# Shaping a helical minibinder against an archaeal nucleotidyl transferase domain protein

A tryptophan near the end of the target chain offers its broad aromatic ring to a mostly helical site, where hydrophobic side chains mix with arginines and aspartates. The target is a polymerase nucleotidyl transferase domain-containing protein from a Theionarchaea archaeon.

Target sequence: MPITAEMEEIISYLSGRDDYAIFAGFAAFLHTGVEPSPDIDILIDLPEKVGKIMEDFLEKGWKRICYSSQHFVTGTVKNHDTTLDICFSPPACHALLPGRTTISYEGTPLLVITPEALFLTKMNQLTSPLRTDAKTARDRQVIEILRKKIEVSALRELLDNLEDSFWTLGWY

Starting minibinder: MTADEKIDAVAKSMLNIVINTARSLKKAGGSDEDFEELFDLAIKLIYEFIDATKEIRREDAEAKQ

Predicted complex (target, then binder):
């Protein structure tokens, strides 16, 4: 599936920033090449930036979508079929932002959660009762590729940053 | 508690057990090979769990039309 102009607009906006990490489906695409959803999810390092980034996209003509989350301060904007989810959570930031890796996508360096962090979050996401069979099949492909990429030393370090209840709280 | 909620609670407990086992392995000075074996077993367990439970969930949803 080709990357849309709307997704390229998000990627351009992120260029040069150092306060985020891409996670979830688009992170899986960047690490593995498995086809992404039309959504980009970013974890941002401060809660007040959620609203600020939303306002920047509203000025670009994107539309606000109202969601609530038990686990995240969230902002969601949409343009055509593309959704940007902007998320903040202290336990997610503590676990997922350290060790962020850089992936160059069509010449743009992007900050992405580590393969090890993505591996653990995909194992959690795979167990969601709301996950379709098609999404489950894609998650298995991602996990099989990530298993070959993970480094045990990095995984050991990640364990130190996981709060006891972190991943039992989320569906991602 | 619904069946989906019970299945989800078991899934979360399984993931918690995997991570707590990994933490214990780290404290015990486990080798890289020990960690690889743990996560290979965890993947297999999770796949078998999902396969066993998804058919039940699909059938239950259809029966509740």

All structures and binding outcomes here come from computation, and none has been measured. The binder has 65 residues and meets the site with two helices and their connecting loop. Every residue numbered above 100 belongs to the target, and every mutation is in the binder. Each step is built on and compared with the current lead, the best design up to that point.

## 1. F39->L

The F39->L variant is assessed first, and its predicted binding is on par with that of the starting design. On helix 2, phenylalanine rests against target F119, L120 and L155. Leucine keeps F119 and L155 and trades L120 for R147, suggesting that an aromatic ring is dispensable here. The starting design remains the current lead.

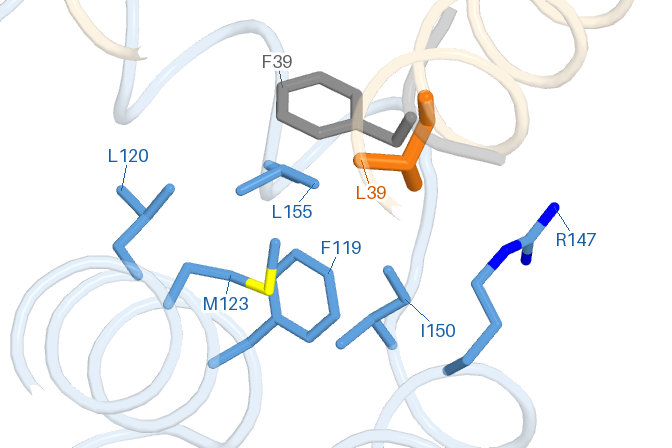
Binder F39->L, with the old side chain in gray, the new one in orange, and target residues including F119, L120, R147 and L155 in blue. Only one of the repeated predictions is pictured each time, with dashes for its possible hydrogen bonds; the text goes by what most predictions agree on, which may be fewer bonds.

## 2. D32->L

Assuming the binder acquires D32->L, the complex is expected to be about as stable as before. The aspartate, early in helix 2, touches target V152 and forms a salt bridge with R156. Leucine lies against S153 instead, so that particular bridge appears replaceable. The mutation is not kept.

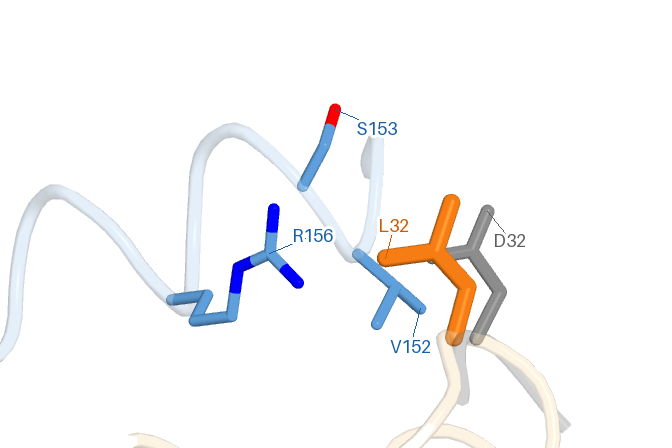
Binder D32->L beside target V152, S153 and R156.

## 3. F35->Y

The F35->Y mutation compromises predicted affinity for the target. Both rings reach from helix 2 to target V152 and R156, and tyrosine also meets L155. Its hydroxyl finds no hydrogen-bond partner on the target, which may be costly among nonpolar neighbors, and binder I19 loses L159. Phenylalanine stays.

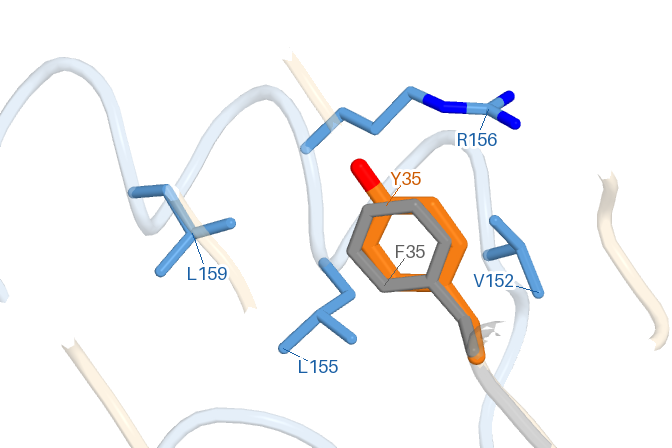
Binder F35->Y among target V152, L155, R156 and L159.

## 4. R23->V/D51->W

For R23->V/D51->W, computed binding is far weaker than that of the current lead. Before the change, R23 on helix 1 hydrogen-bonds to the target's L162 backbone, and D51 on helix 2 pairs with R140. Neither replacement can reproduce its predecessor's interaction, but the variant cannot be placed reliably, so the cause stays uncertain. Both mutations are dropped.

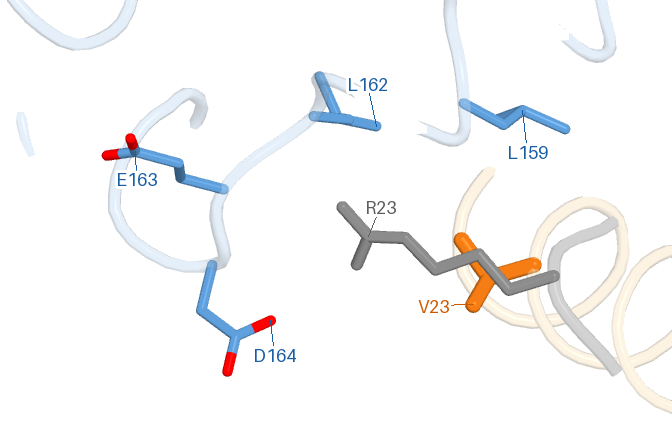
Binder R23->V with target L159, L162, E163 and D164.

## 5. A22->L/R23->Q/F35->H

If the binder takes on A22->L/R23->Q/F35->H, the modelled complex is far less stable. In the current lead, A22 touches target L159, R23 bonds to the L162 backbone, and F35 covers V152 and R156. The variant has no trustworthy bound arrangement. Crowding at 22 or added polarity at 35 could contribute, but the mutations cannot be separated, and none is kept.

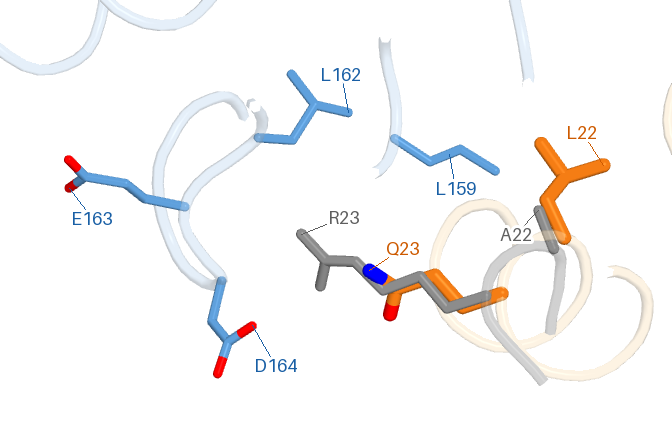
Binder R23->Q and A22->L, laid onto the earlier design's pose, near target L159, L162, E163 and D164.

## 6. A11->Y

The A11->Y mutation lowers computed affinity. Alanine on helix 1 touches target T127, while tyrosine also reaches M123 and N124 and hydrogen-bonds to the M123 backbone. Elsewhere, binder R57 exchanges P129 for the T127 backbone. The added contacts do not explain the decline, though accommodating a bulky ring may strain the fit. Alanine stays.

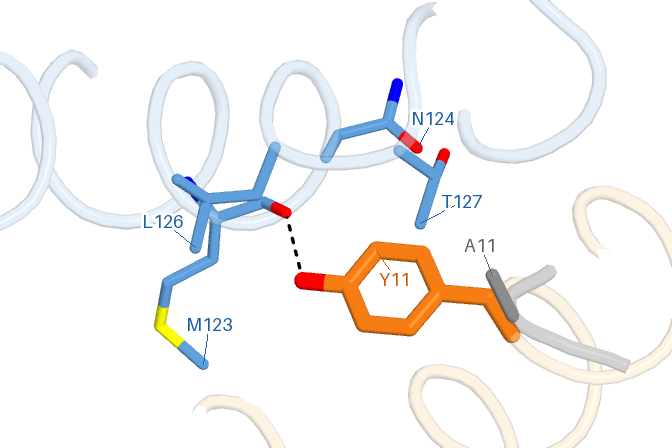
Binder A11->Y beside target M123, N124, L126 and T127.

## 7. V18->I/F39->L/Y47->D

The variant assessed here is V18->I/F39->L/Y47->D, and its predicted binding is stronger than that of the current lead. On helix 1, I18 reaches target M123, where valine has no steady contact. L39 nestles among F119, R147, I150 and L155. On helix 2, Y47 touches L126 and R140 and hydrogen-bonds to E144; D47 exchanges all this for a salt bridge with R140.

Since F39->L alone is neutral in step 1, the gain probably involves the longer side chain at 18, the charge pair at 47, or the combination. All three mutations enter the current lead.

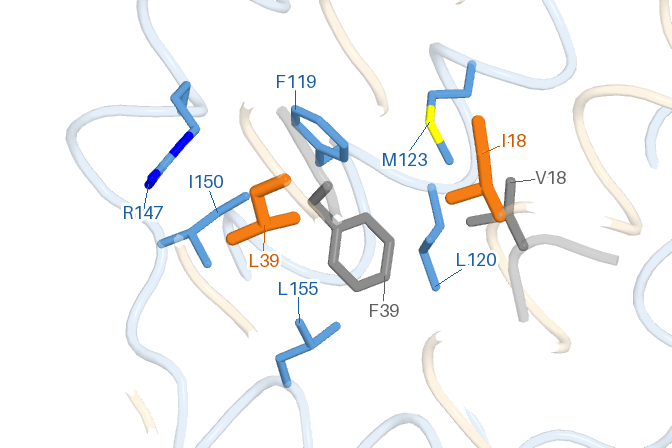
Binder F39->L and V18->I with target F119, L120, M123, R147, I150 and L155.

## 8. A42->K

Assuming the binder acquires A42->K, the complex is predicted to be much less stable. Alanine on helix 2 only grazes target M123. Lysine presses against it, and binder L15 loses its own contact with that methionine. A long, charged side chain probably suits this hydrophobic spot poorly, and it is not retained.

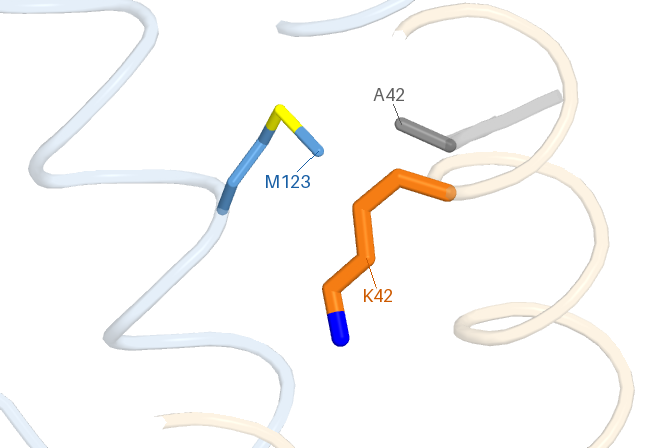
Binder A42->K next to target M123.

## 9. D4->A

The D4->A mutation severely compromises modelled affinity. Either side chain, near the start of helix 1, touches target P129, but binder I7 loses P129, L15 loses M123 and A22 loses L159. The local contact does not explain so large an effect; a change in how the helix sits is one possibility. Aspartate stays.

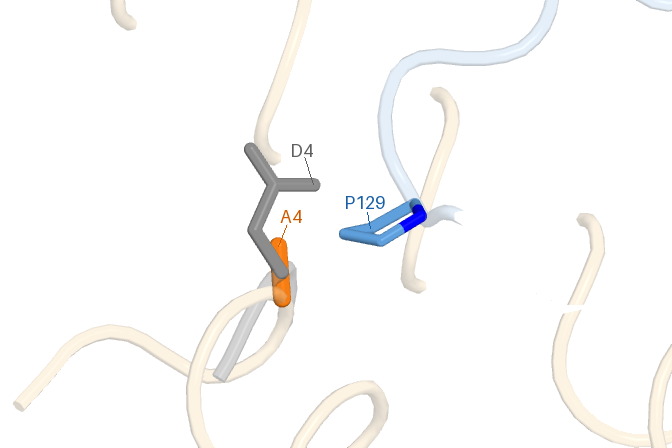
Binder D4->A next to target P129.

## 10. D32->L/F35->Y/L39->V

For D32->L/F35->Y/L39->V, expected binding is roughly level with that of the current lead. L32 gives up the salt bridge to target R156 but lies along V152, S153 and R156. Y35 leaves V152 and hydrogen-bonds to D160, while the shorter V39 loses I150 and L155. Gains and losses may cancel, and the current lead is unchanged.

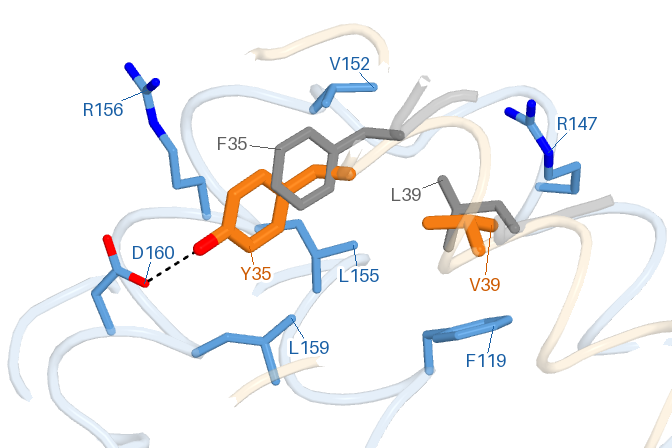
Binder L39->V and F35->Y with target residues including F119, R147, R156 and D160.

## 11. I7->T/L39->W/I43->W

With I7->T/L39->W/I43->W in the binder, the computed complex is less stable. T7 still touches target P129. W39 keeps L155 and finds M123 but abandons F119, R147 and I150. W43 keeps F119 and I143, trading R147 for K122, M123 and L126. Binder E36 also loses its bonds to R147, so the large rings may disturb the fit around that arginine. The set is dropped.

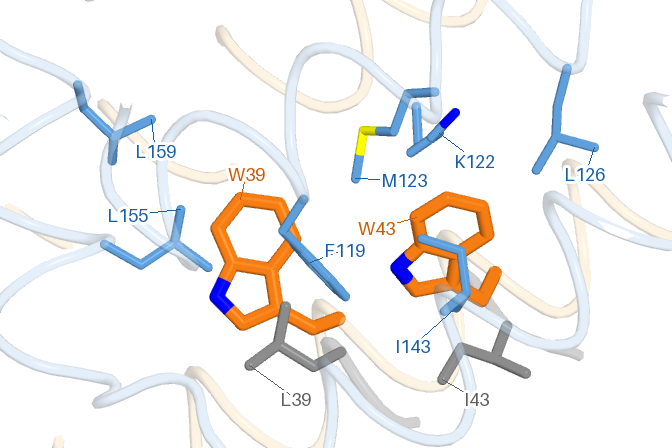
Binder I43->W and L39->W with target residues including F119, M123, I143 and L155.

## 12. I7->Y/F35->V

The I7->Y/F35->V pair sharply reduces predicted affinity. Isoleucine touches target P129, whereas tyrosine makes no lasting contact. At 35, valine retains V152 but falls short of R156 and L159. Packing thins in separate parts of the interface, and either loss could matter. Neither mutation is kept.

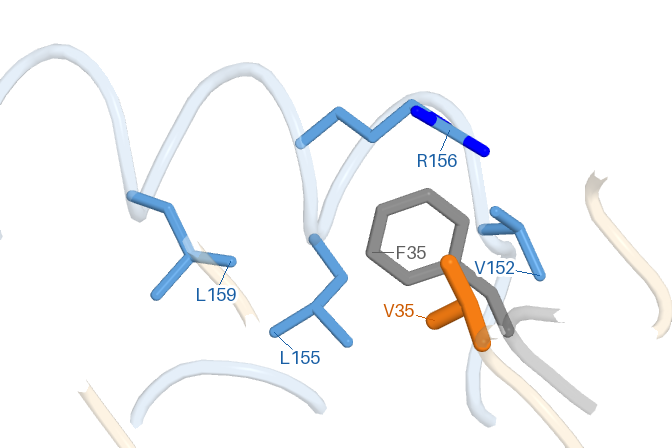
Binder F35->V among target V152, L155, R156 and L159.

## 13. I19->S

Next comes I19->S, whose modelled binding is stronger than that of the current lead. Isoleucine and serine both contact target W167 from helix 1. With serine present, neighboring I18 also reaches the tryptophan and F35 gains L155, although D4 and I7 lose P129. The smaller residue may let the helix settle better against the ring. S19 is carried forward.

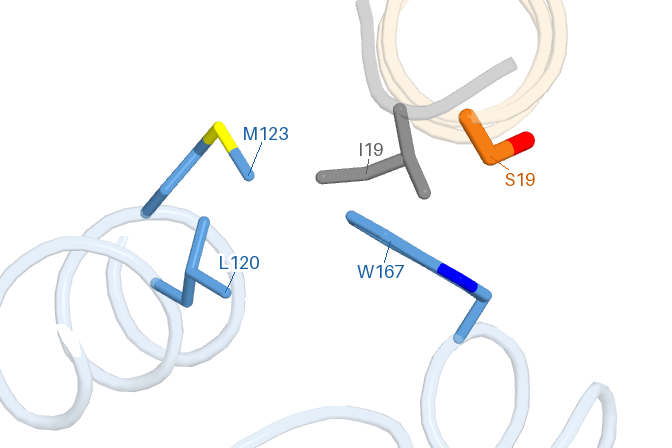
Binder I19->S with target L120, M123 and W167.

## 14. A11->L/D40->K/D47->Y

Should the binder acquire A11->L/D40->K/D47->Y, the complex is expected to be far less stable. L11 still touches target T127, but K40 merely brushes R147, the salt-bridge partner of D40. Y47 replaces the bridge to R140 with packing against L126 and R140 and hydrogen bonds involving R140 and E144. The binder shifts, and I18 and S19 lose W167. Repulsion between K40 and R147 is plausible but is not tested alone. The set is discarded.

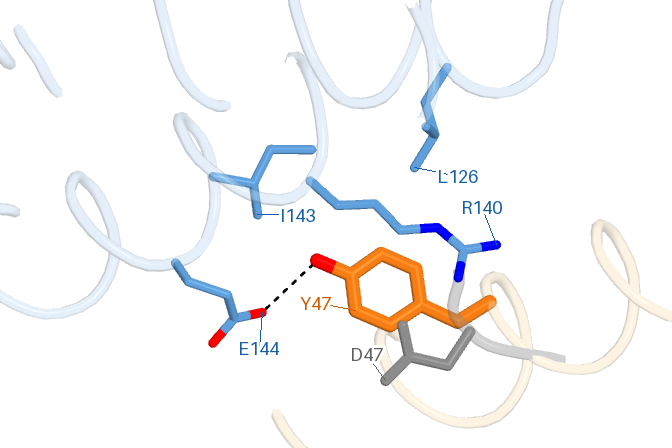
Binder D47->Y near target L126, R140, I143 and E144.

## 15. E36->S

The E36->S mutation weakens computed affinity. On helix 2, glutamate engages target R147 through a salt bridge and a backbone hydrogen bond, and also leans on V152. Serine hardly reaches either residue, suggesting that length, negative charge or both are useful here. Glutamate stays.

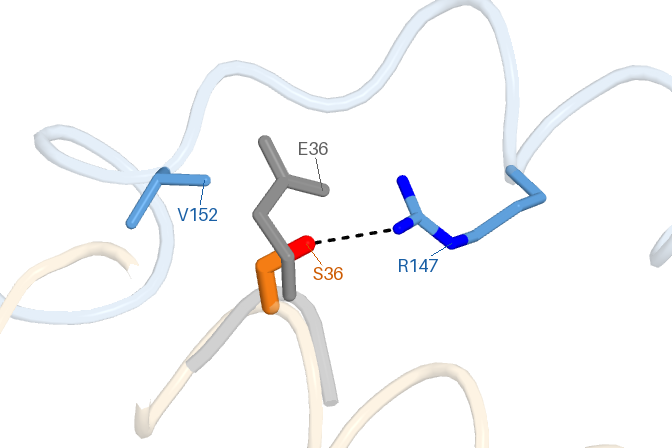
Binder E36->S beside target R147 and V152.

## 16. F35->Y

Here F35->Y is assessed in a new background, and predicted binding is on par with that of the current lead. Tyrosine keeps target R156 and L159, gives up V152 and L155, and hydrogen-bonds to D160. Unlike in step 3, it has a polar partner, which may offset the lost packing. The current lead is unchanged.

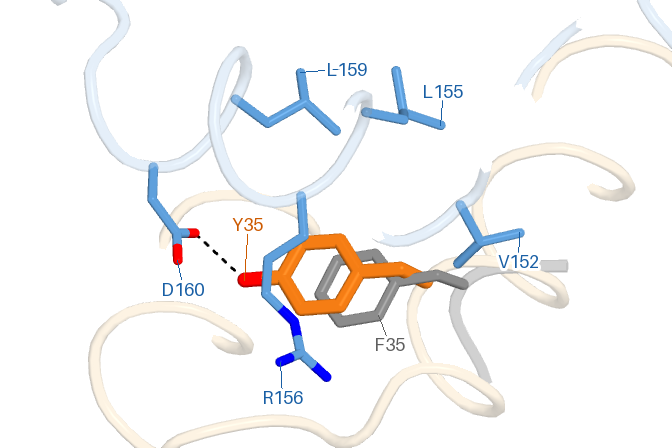
Binder F35->Y with target V152, L155, R156, L159 and D160.

## 17. A11->G/F35->Y

Assuming the binder acquires A11->G/F35->Y, the modelled complex is more stable. Glycine only skims target T127, on which alanine rests, and Y35 again bonds to D160. Along helix 1, D4 and I7 regain P129, and L15 gains W167.

Comparison with step 16 points to glycine as the difference, at least alongside Y35. Glycine usually costs helix stability, but removing a methyl group may allow a closer fit here. Both mutations join the current lead.

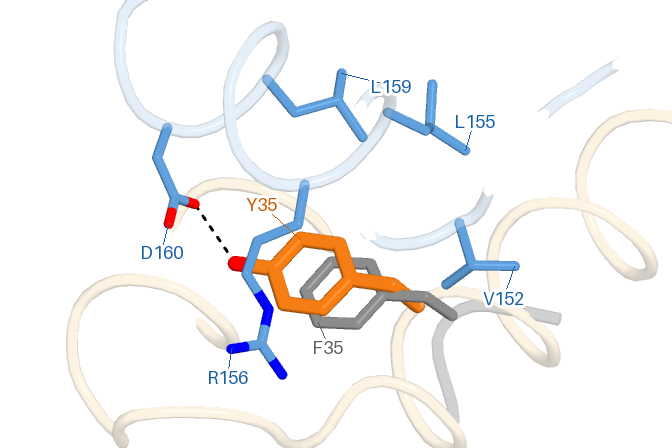
Binder F35->Y amid target V152, L155, R156, L159 and D160.

## 18. M14->L/S19->V/Y35->D

The M14->L/S19->V/Y35->D combination greatly reduces expected affinity. On helix 1, L14 loses methionine's faint contact with target M123 and T127, while V19 keeps W167. D35 touches V152 and forms a salt bridge with R156, but surrenders L159 and the hydrogen bond to D160. A charge pair may be a poor substitute for the ring, though the other mutations could share the blame. None is kept.

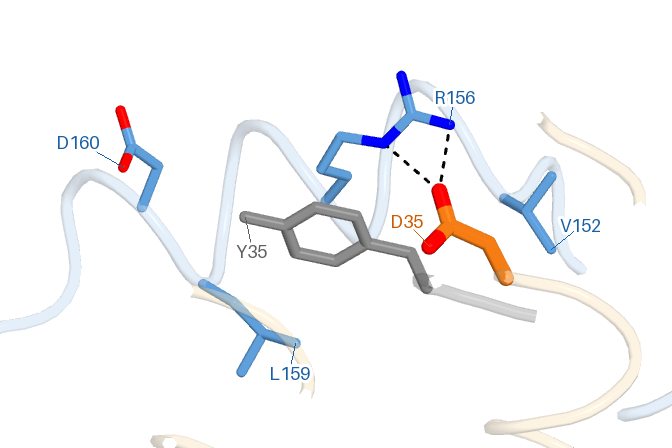
Binder Y35->D near target V152, R156, L159 and D160.

## 19. L15->A/S19->P/E36->D

For L15->A/S19->P/E36->D, computed binding is far weaker than that of the current lead. L15 spans target M123, N124, T127 and W167, whereas alanine reaches only T127. P19 still meets W167, and D36 keeps the R147 salt bridge but loses V152. Lost packing and proline's tendency to disrupt helices are both reasonable suspects. The current lead stands.

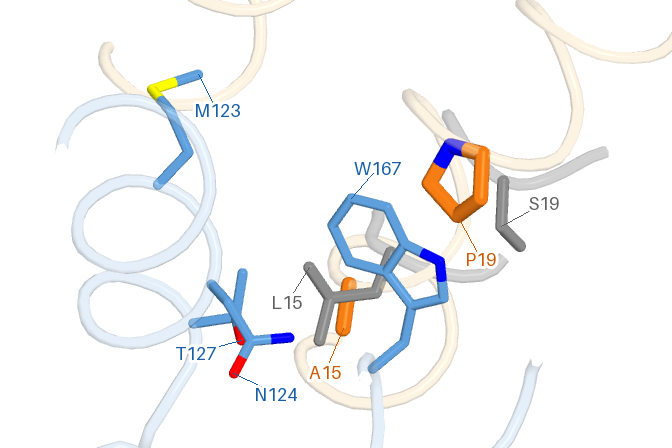
Binder L15->A and S19->P with target M123, N124, T127 and W167.

## What this target wants from a binder

The best design overall comes from step 17. It carries A11->G/V18->I/I19->S/F35->Y/F39->L/Y47->D and is predicted to bind far better than the starting design, with a confidently modelled interface.

Final sequence: MTADEKIDAVGKSMLNIISNTARSLKKAGGSDEDYEELLDLAIKLIDEFIDATKEIRREDAEAKQ

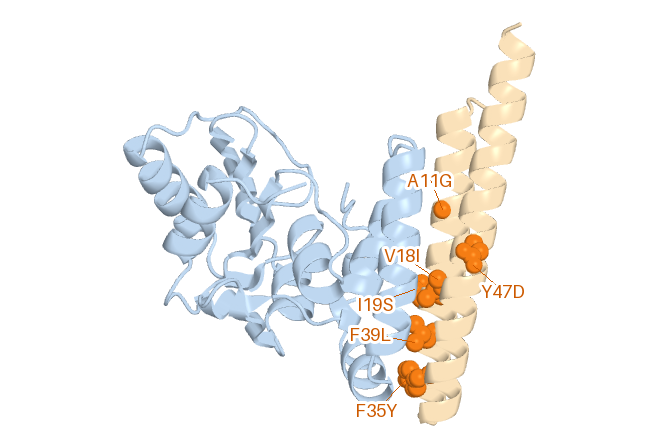
The whole final complex, with the target in pale blue, the binder in pale orange, and side chains that differ from the start as orange spheres.

The predictions favor a hydrophobic center built from medium-sized side chains. Binder L15 and I18 cover target M123 and W167, while L39, I43 and I46 gather around F119. Position 35 suits a large aromatic ring against R156 and L159, with tyrosine matching phenylalanine when it can bond to D160. On helix 1, small residues are favored at 11 and 19, and aspartate is preferred over alanine at 4.

Around this center, the models favor acidic side chains facing target arginines: E36 and D40 toward R147, and D47 toward R140. Of these, only E36 is tested alone. The bridge from D32 to R156 appears optional.

The predictions argue against tyrosine at 11, lysine at 42 and serine at 36. With less certainty, because the mutations come in groups, they also discourage tryptophans at 39 and 43, a positive charge at 40, small residues at 15 or 35, proline at 19, and replacing R23. Throughout, a side chain that reaches more of the target does not necessarily improve predicted binding, so its effect on the rest of the interface deserves equal attention.